The surface this nanobody covers on ferrous iron transport protein A, from Flavobacteriales, is a stretch of strands and neighboring loops. It includes a largely hydrophobic patch and two acidic side chains. All structures and binding outcomes here are computed predictions, not experimental measurements.

Target sequence: MTTLLDLEIEKKAIILEVLPSPLSAKMAEMGIIEGEELSLTFKAPFGDPIAIEMNGSLLSLRKNEASLVKIQLI

Starting nanobody: QVQLQESGGGLVQPGGSLRLSCTASESLRGIVIIGWYRQISGKERELVARIRIGSGRTDYSDSVKGRFTITRDNTKNTVYLQMNSLKRGDTAVYYCNAIRLSPDGLNDIWGQGTQVTVSS

Backbone model:
């Protein structure tokens, strides 16, 4: 299963689904939802946190949040 | 705390060139994006140019594309804005901005600004 944790710097992906969790409401508020395109802009050491770009905005995610985002590389 | 110092502003005639510098007080570690915004008198601050530290990929506003170039010197914690073919409409205060990522999230860091005046 490919998640946002597997994405490399500057690679683009489409969100296939956000796995169910107590974090689902936060993820939706950030605009992290099925069908949206994103790219990885930055990874801190050990992959936590990361910064992604979506719809012209920069967002940060912790590792436990990124692991919930199933993606397809494009 | 990271501080940003701009330099290189001044008075120049239309068609002239200037080079702005922005030097970070510390290493660019944790900096995701660094670049330049400007505030034209009576308007809101707007993006001019920015560079992503991880990839080197850049963005420019349409109004400066082809005339301005952002570059960085990794050895000096410094980014530069080369401004060619300057127009009166480029008169503004130019601000360096960096976006830092920490475990607590994203934070903006702003310089004090440097005045660029294009006038004959």
């Amino acid at each position: 299963m490919t998640t946002l944790l597997d994405l490399e710097i500057e690679k683009k992906a489409i969100i296939l689904e956000v796995l169910p969790s107590p974090l689902s409401a936060k993820m939706a508020e950030m605009g992290i939802i099925e069908g949206e395109e994103l790219s990885l802009t930055f990874k801190a050491p050990f992959g936590d946190p990361i910064a992604i770009e979506m719809n012209g905005s920069l967002l940060s995610l912790r590792k436990n949040e990124a692991s919930l985002v199933k993606i397809q590389l494009i | 705390q990271v501080q940003l110092q701009e330099s290189g502003g001044g008075l120049v005639q239309p068609g002239g060139s200037l080079r702005l510098s922005c030097t970070a007080s510390e290493s660019l570690r944790g900096i995701v994006i660094i670049g330049w915004y400007r505030q034209i008198s009576g308007k809101e601050r707007e993006l001019v140019a920015r560079i992503r530290i991880g990839s080197g990929r850049t963005d420019y506003s349409d109004s400066v594309k082809g005339r301005f170039t952002i570059t960085r010197d990794n050895t000096k914690n410094t980014v530069y804005l080369q401004m060619n073919s300057l127009k009166r409409g480029d008169t503004a205060v130019y601000y360096c901005n960096a976006i830092r990522l920490s475990p607590d999230g994203l934070n903006d860091i702003w310089g004090q600004g440097t005045q660029v005046t294009v006038s004959s």

Numbering is sequential along each chain, rather than by an antibody scheme. In the binder's CDR1, Val32 rests on the target's Thr41, Phe42, Ala51 and Leu58. In CDR3, Ile99 meets target Leu58, Leu101 lies against Phe42, Pro49 and Ile50, and Leu106 covers Leu58, Leu59 and Ser60.

CDR2 supplies the polar contacts. Its Arg52 leans on target Thr41 and forms a salt bridge with Glu53, Ser55 hydrogen-bonds to Glu10, and Arg57 bridges both glutamates.

Each trial makes swaps in the working design, the best so far, and is compared with it.

## Trial 1: Two serines

Q: What happens when the binder takes S55V and S102I?

A: The variant ranks far lower, and the model cannot place it reliably. Valine lacks the hydroxyl that lets Ser55 hydrogen-bond to target Glu10, while Ser102 only grazes target Pro49. The lost bond is the likelier cause, though the swaps are not separated.

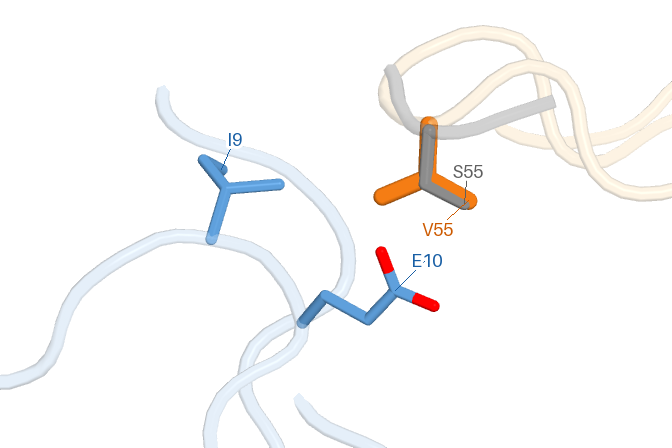
S55V near Ile9 and Glu10, with the old side chain gray, the new one orange and target residues blue. Throughout, dashed lines are the polar contacts of just the one model drawn; only those that persist from model to model count as bonds in the text.

## Trial 2: Inside CDR3

Q: How do I99V and L101R fare?

A: They are predicted to diminish binding sharply, leaving no dependable pose. Valine has less reach than Ile99 toward target Leu58. Arginine brings a charge where Leu101 sits among the target's nonpolar Phe42, Pro49 and Ile50, probably a costly place to bury one.

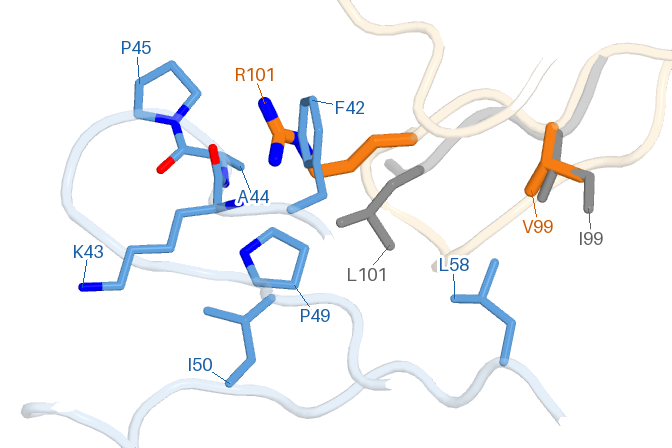
L101R and I99V, overlaid on the earlier pose, near Phe42, Pro49, Ile50 and Leu58.

## Trial 3: A glycine and a proline

Q: What follows from G54S with P103I?

A: This pair ranks higher and is carried into the working design. Gly54 hardly reaches target Ile9, whereas serine settles against it. Pro103 skims target Pro49 and Arg62, whereas isoleucine makes firm contact with Arg62, perhaps along its hydrocarbon stem. Either new contact could account for the gain.

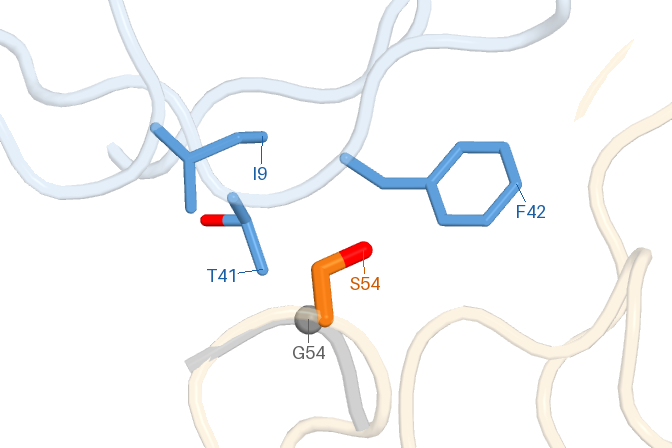
G54S beside target Ile9, Thr41 and Phe42.

## Trial 4: Neighbors in CDR1

Q: And if CDR1 receives R29I and G30H?

A: The swaps are expected to enhance affinity, and both are kept. Arg29 has no lasting partner, but isoleucine rests on target Pro45, a natural match for a nonpolar side chain. Gly30 brushes target Phe42, and histidine brushes Pro45 as well. Covering that proline plausibly helps.

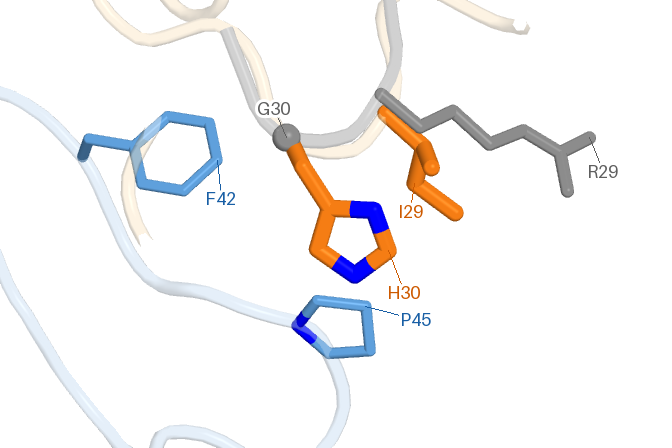
G30H and R29I near target Phe42 and Pro45.

## Trial 5: CDR1 and CDR3 together

Q: What do H30S, I31F, L106S and D108Q do together?

A: The set is computed to be highly unfavorable, and its placement is uncertain. In the working design, His30 and Ile31 touch the target only lightly and Asp108 has no steady contact. Leu106, however, covers target Leu58, Leu59 and Ser60, so shrinking it to polar serine is the leading suspect.

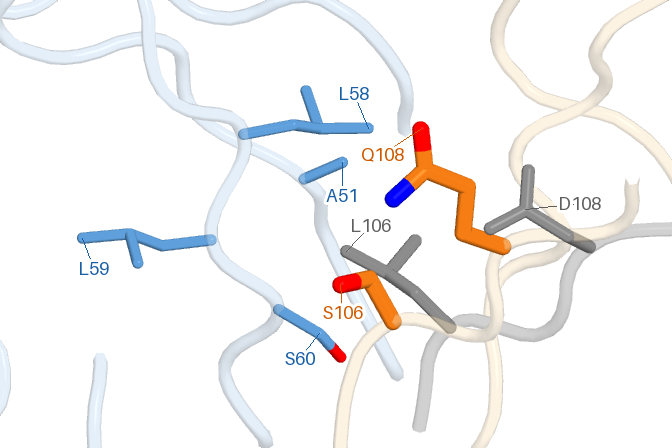
L106S and D108Q, with target Ala51, Leu58, Leu59 and Ser60.

## Trial 6: Positions 55 and 106

Q: Where do S55D and L106Q leave the design?

A: It ranks much lower, with no trustworthy pose. Aspartate replaces a hydrogen-bond donor with a negative charge that should repel target Glu10. Glutamine offers the bulk that serine lacks at 106, but its polar amide probably suits target Leu58 and Leu59 poorly.

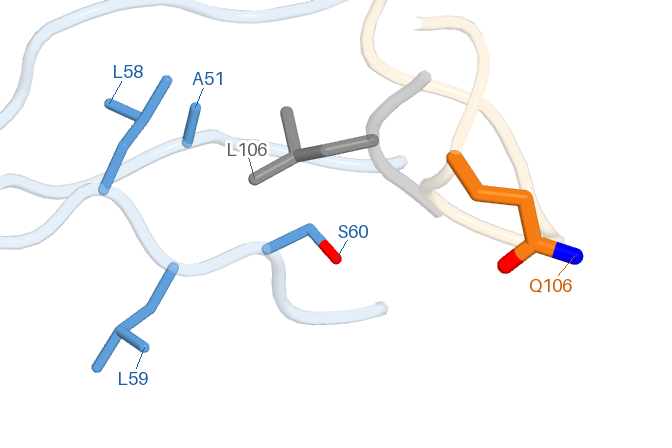
L106Q, superimposed on the earlier pose, beside Leu58, Leu59 and Ser60.

## Trial 7: Positions 101 and 103

Q: What is the result of pairing L101R with I103V?

A: The pair is predicted to destabilize the complex severely, and no clear binding mode emerges. Valine may weaken Ile103's contact with target Arg62. The swap shared with trial 2, though, is L101R, which strengthens the suspicion that the surface around target Phe42 disfavors arginine.

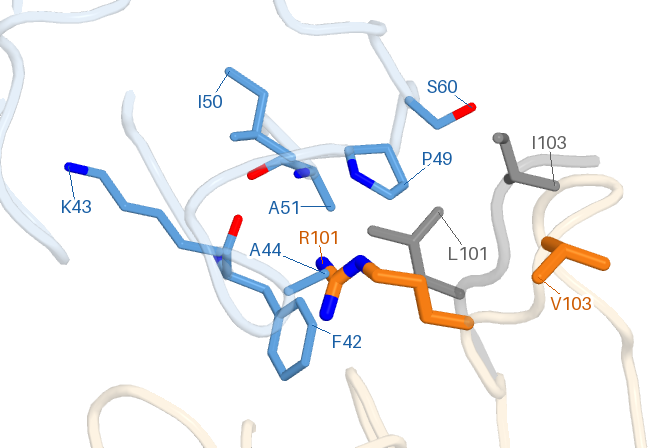
L101R and I103V, laid over the earlier pose, near Phe42, Pro49, Ile50 and Ser60.

## Trial 8: Positions 30 and 101

Q: How about H30A alongside L101R?

A: A steep drop in affinity is expected, and the pose is again unresolved. His30 has only glancing contact with target Phe42 and Pro45, so alanine seemingly gives up little. With different companions bringing the same result, losing Leu101's nonpolar fit to arginine is the simplest explanation.

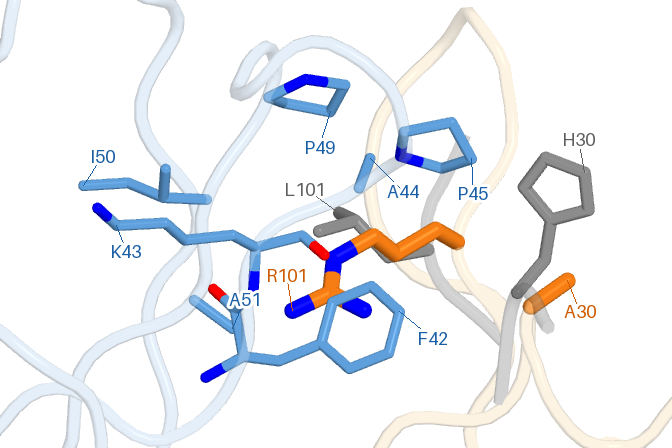
L101R and H30A, set on the earlier pose, near Phe42, Pro45, Pro49 and Ile50.

## Trial 9: Two ring side chains

Q: What comes of I31Y and R57H?

A: The design ranks far lower. Tyr31 grazes target Phe42 just as isoleucine does, but His57 keeps neither of arginine's salt bridges to target Glu10 and Glu53. Histidine is shorter and mostly uncharged, which likely explains the loss. New contacts from binder Ser54 to Phe42 and binder Leu101 to Ala51 do not compensate.

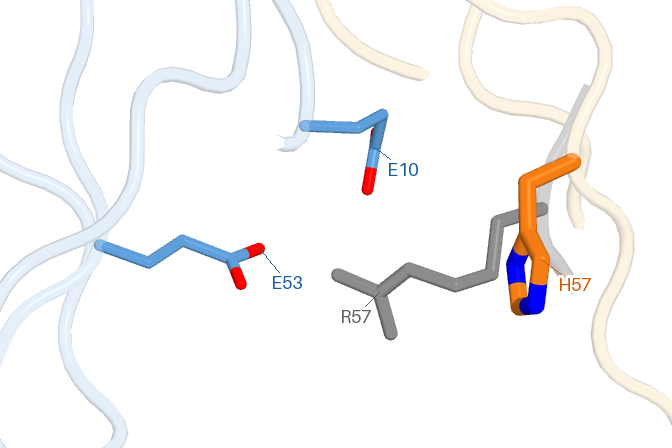
R57H with target Glu10 and Glu53.

## Trial 10: Across two loops

Q: What do I31V, I34M, R100L and S102Y bring?

A: Together they are predicted to boost binding, and all four join the working design. Their own contacts do not explain why: positions 31 and 102 still just skim target Phe42 and Pro49, and 34 and 100 still have no steady partner. Binder Leu101 does extend its contacts to target Ala51 and Ser60, so the swaps may help indirectly by reseating CDR3.

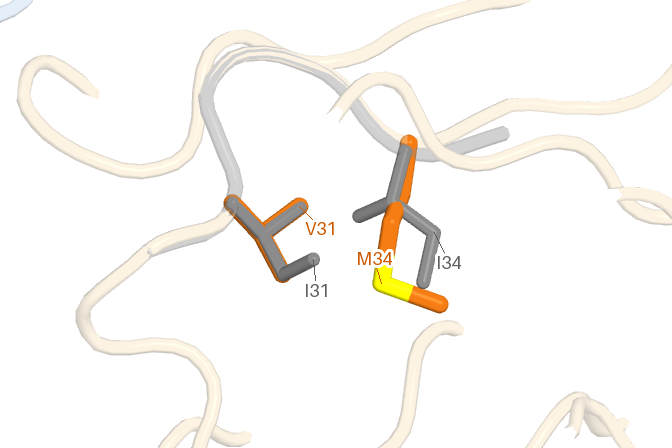
I31V and I34M, with no target residue near enough to draw.

## Trial 11: CDR2 and position 102

Q: How does the binder respond to R50F, S54G, R57Y and Y102E?

A: The combination is computed to be very unfavorable and cannot be positioned with confidence. Tyrosine cannot reproduce Arg57's salt bridges, and Arg50's charge near target Glu53 disappears too. Glycine removes the side chain resting on target Ile9, while Tyr102 has little contact to lose. The missing charges probably matter most.

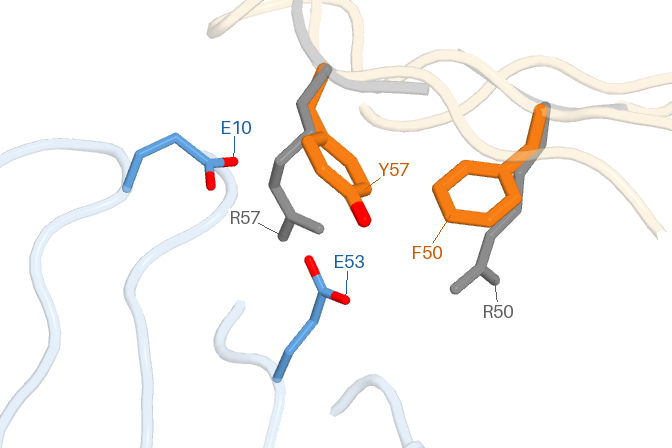
R57Y and R50F, overlaid on the earlier pose, near Glu10 and Glu53.

## Trial 12: Positions 54 and 103

Q: What happens with S54G and I103P?

A: The variant, which restores the starting residues at both positions, ranks lower. Gly54 loses hold of target Ile9, and Pro103 merely brushes Pro49 and Arg62 in place of isoleucine's firm contact. This mirrors trial 3 and supports the pair's value without showing which member matters more.

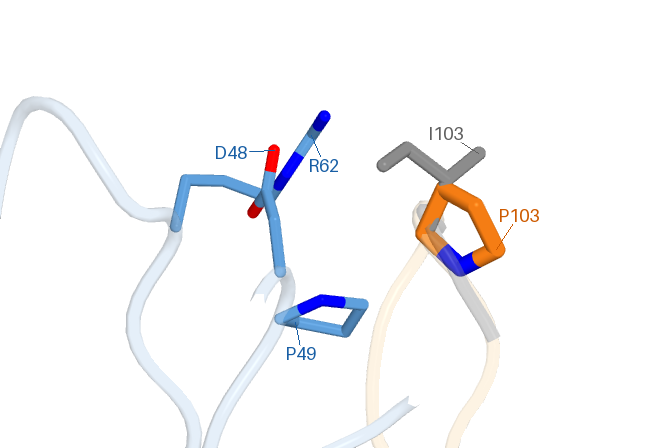
I103P beside target Asp48, Pro49 and Arg62.

## Trial 13: Positions 29 and 101

Q: What do I29L and L101Y do?

A: They are expected to reduce affinity greatly, and no reliable pose is found. Ile29 by now only grazes target Phe42 and Pro45, so leucine seems a mild change. Leu101 nestles among target Phe42, Pro49, Ile50, Ala51 and Ser60, where a broad, rigid tyrosine ring may not fit.

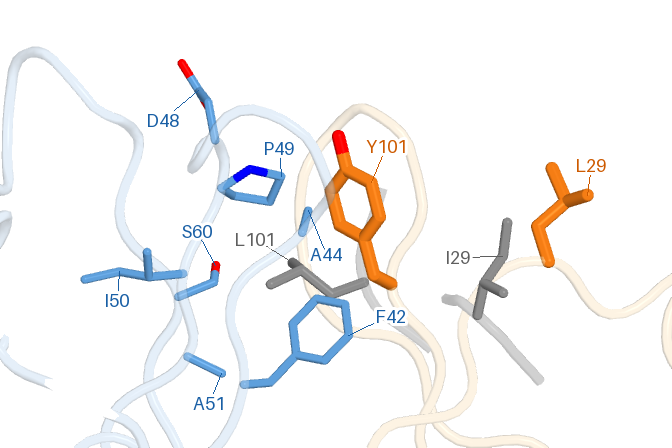
L101Y and I29L, with target Phe42, Pro49, Ile50, Ala51 and Ser60.

## Trial 14: Two arginines

Q: What is the effect of R50L and R52E?

A: The prediction is a strongly destabilized complex of uncertain geometry. Arg50 only just reaches target Glu53, but Arg52 forms a salt bridge with it and leans on Thr41. Glutamate would turn that attraction into repulsion, the likelier source of trouble.

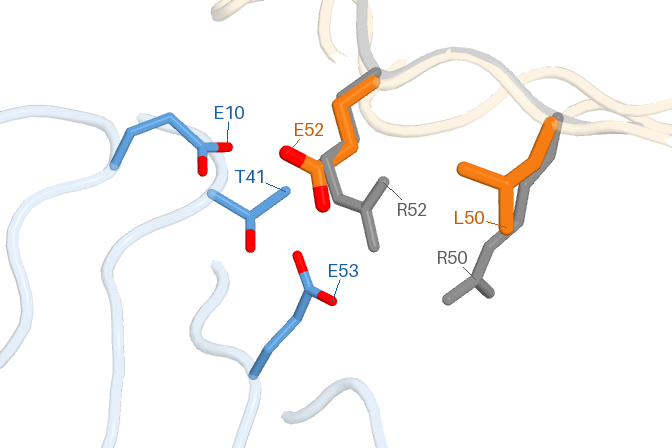
R52E and R50L, placed on the earlier pose, near Glu10, Thr41 and Glu53.

## Trial 15: All three loops

Q: How do V32P, S54G, L101I and G105K fare?

A: This design ranks far lower. Pro32 keeps target Phe42 and Leu58 but loses Ala51, Ile101 loses Ile50 and Ala51, and Gly54 releases Ile9. Lys105, like glycine, only skims Ser60.

Elsewhere, binder His30 loses the close contact it now has with target Pro45. Binder Ile33 gains Thr41 and Leu58, and Asp104 gains Arg62, but these are not enough. Shape seems to matter on this patch, though no single swap can be blamed.

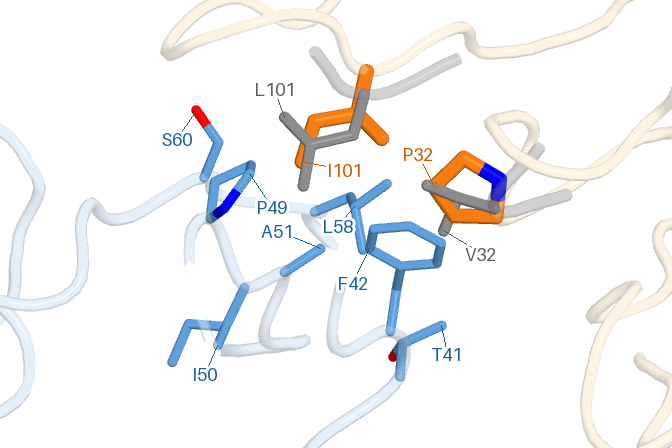
L101I and V32P near target Phe42, Ile50, Ala51 and Leu58.

## Trial 16: Two hydroxyl side chains

Q: What follows from S55T and L101Y?

A: Binding is predicted to diminish markedly, with the pose left in doubt. Threonine retains a hydroxyl, but its extra methyl could disturb the approach to target Glu10. Tyrosine may again crowd the space around target Phe42, so this trial cannot show whether threonine alone is tolerated.

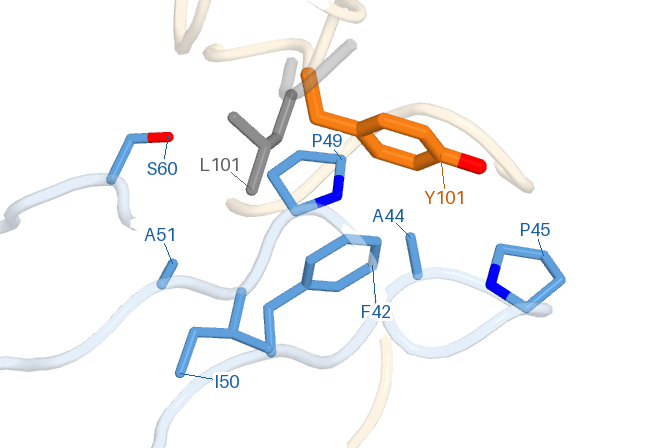
L101Y beside target Phe42, Pro49, Ile50 and Ala51.

## Trial 17: Positions 33 and 52

Q: What about I33V with R52D?

A: The pair is computed to be strongly unfavorable, and the model settles on no firm arrangement. Ile33 has only slight contact with target Leu58. Aspartate, like glutamate in trial 14, trades Arg52's salt bridge for a like charge facing target Glu53, which points to charge reversal as the shared problem.

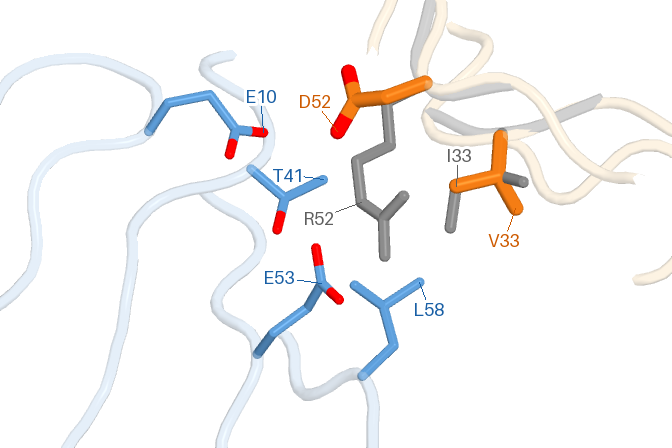
R52D and I33V, superimposed on the earlier pose, near Thr41, Glu53 and Leu58.

## Trial 18: CDR2 and position 101

Q: Where do R50Y, S55I, R57G and L101I land?

A: They rank far lower, without a credible pose. The CDR2 swaps remove Ser55's hydrogen bond to target Glu10, Arg57's salt bridges and Arg50's charge near Glu53. Isoleucine at 101 may also cover the nonpolar patch less fully, as in trial 15, so several causes are plausible.

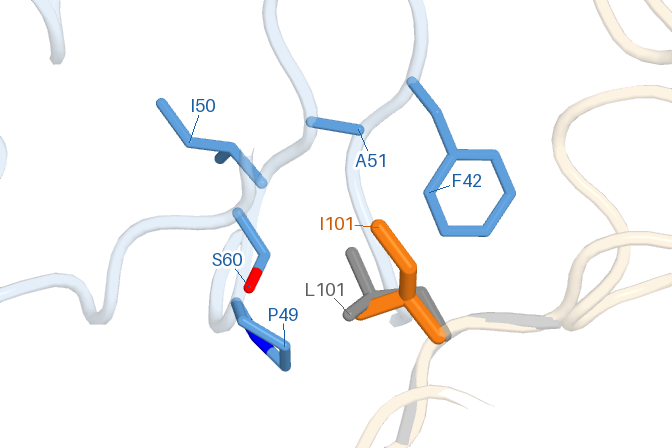
L101I, laid over the earlier pose, among Phe42, Pro49, Ile50, Ala51 and Ser60.

## What this target wants

The best design is the one from trial 10. It ranks far higher than the start, has a confidently predicted interface, and carries R29I, G30H, I31V, I34M, G54S, R100L, S102Y and P103I.

Final sequence: QVQLQESGGGLVQPGGSLRLSCTASESLIHVVIMGWYRQISGKERELVARIRISSGRTDYSDSVKGRFTITRDNTKNTVYLQMNSLKRGDTAVYYCNAILLYIDGLNDIWGQGTQVTVSS

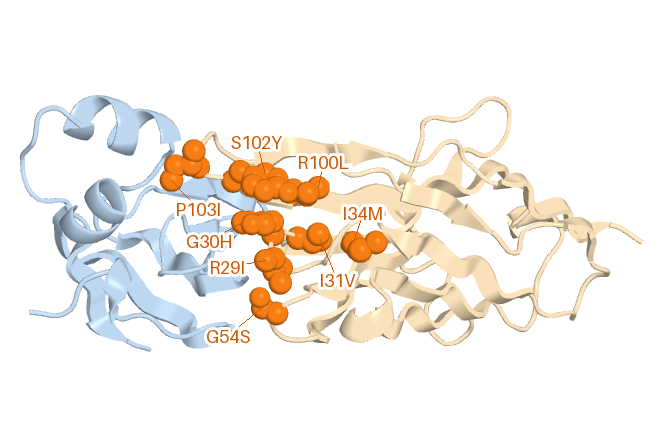
The whole final complex, with the target pale blue, the binder pale orange and side chains that differ from the start as orange spheres.

The predictions favor an aliphatic core on the binder: Val32, Ile99, Leu101 and Leu106, covering target Phe42, Pro49, Ile50, Ala51, Leu58 and Leu59. For target Glu10 and Glu53, they favor long, positive side chains at binder positions 52 and 57 and a small hydrogen-bond donor, serine, at 55.

The predicted gains come from around this core, with binder Ser54 on target Ile9, Ile103 on Arg62, Ile29 or His30 on Pro45, and swaps that may reseat CDR3.

Since every trial combines swaps, single-position preferences remain inferences. The predictions argue against acids at binder positions 52 or 55, losing the charge at 57, polar residues at 106, and arginine, tyrosine or even isoleucine in place of Leu101.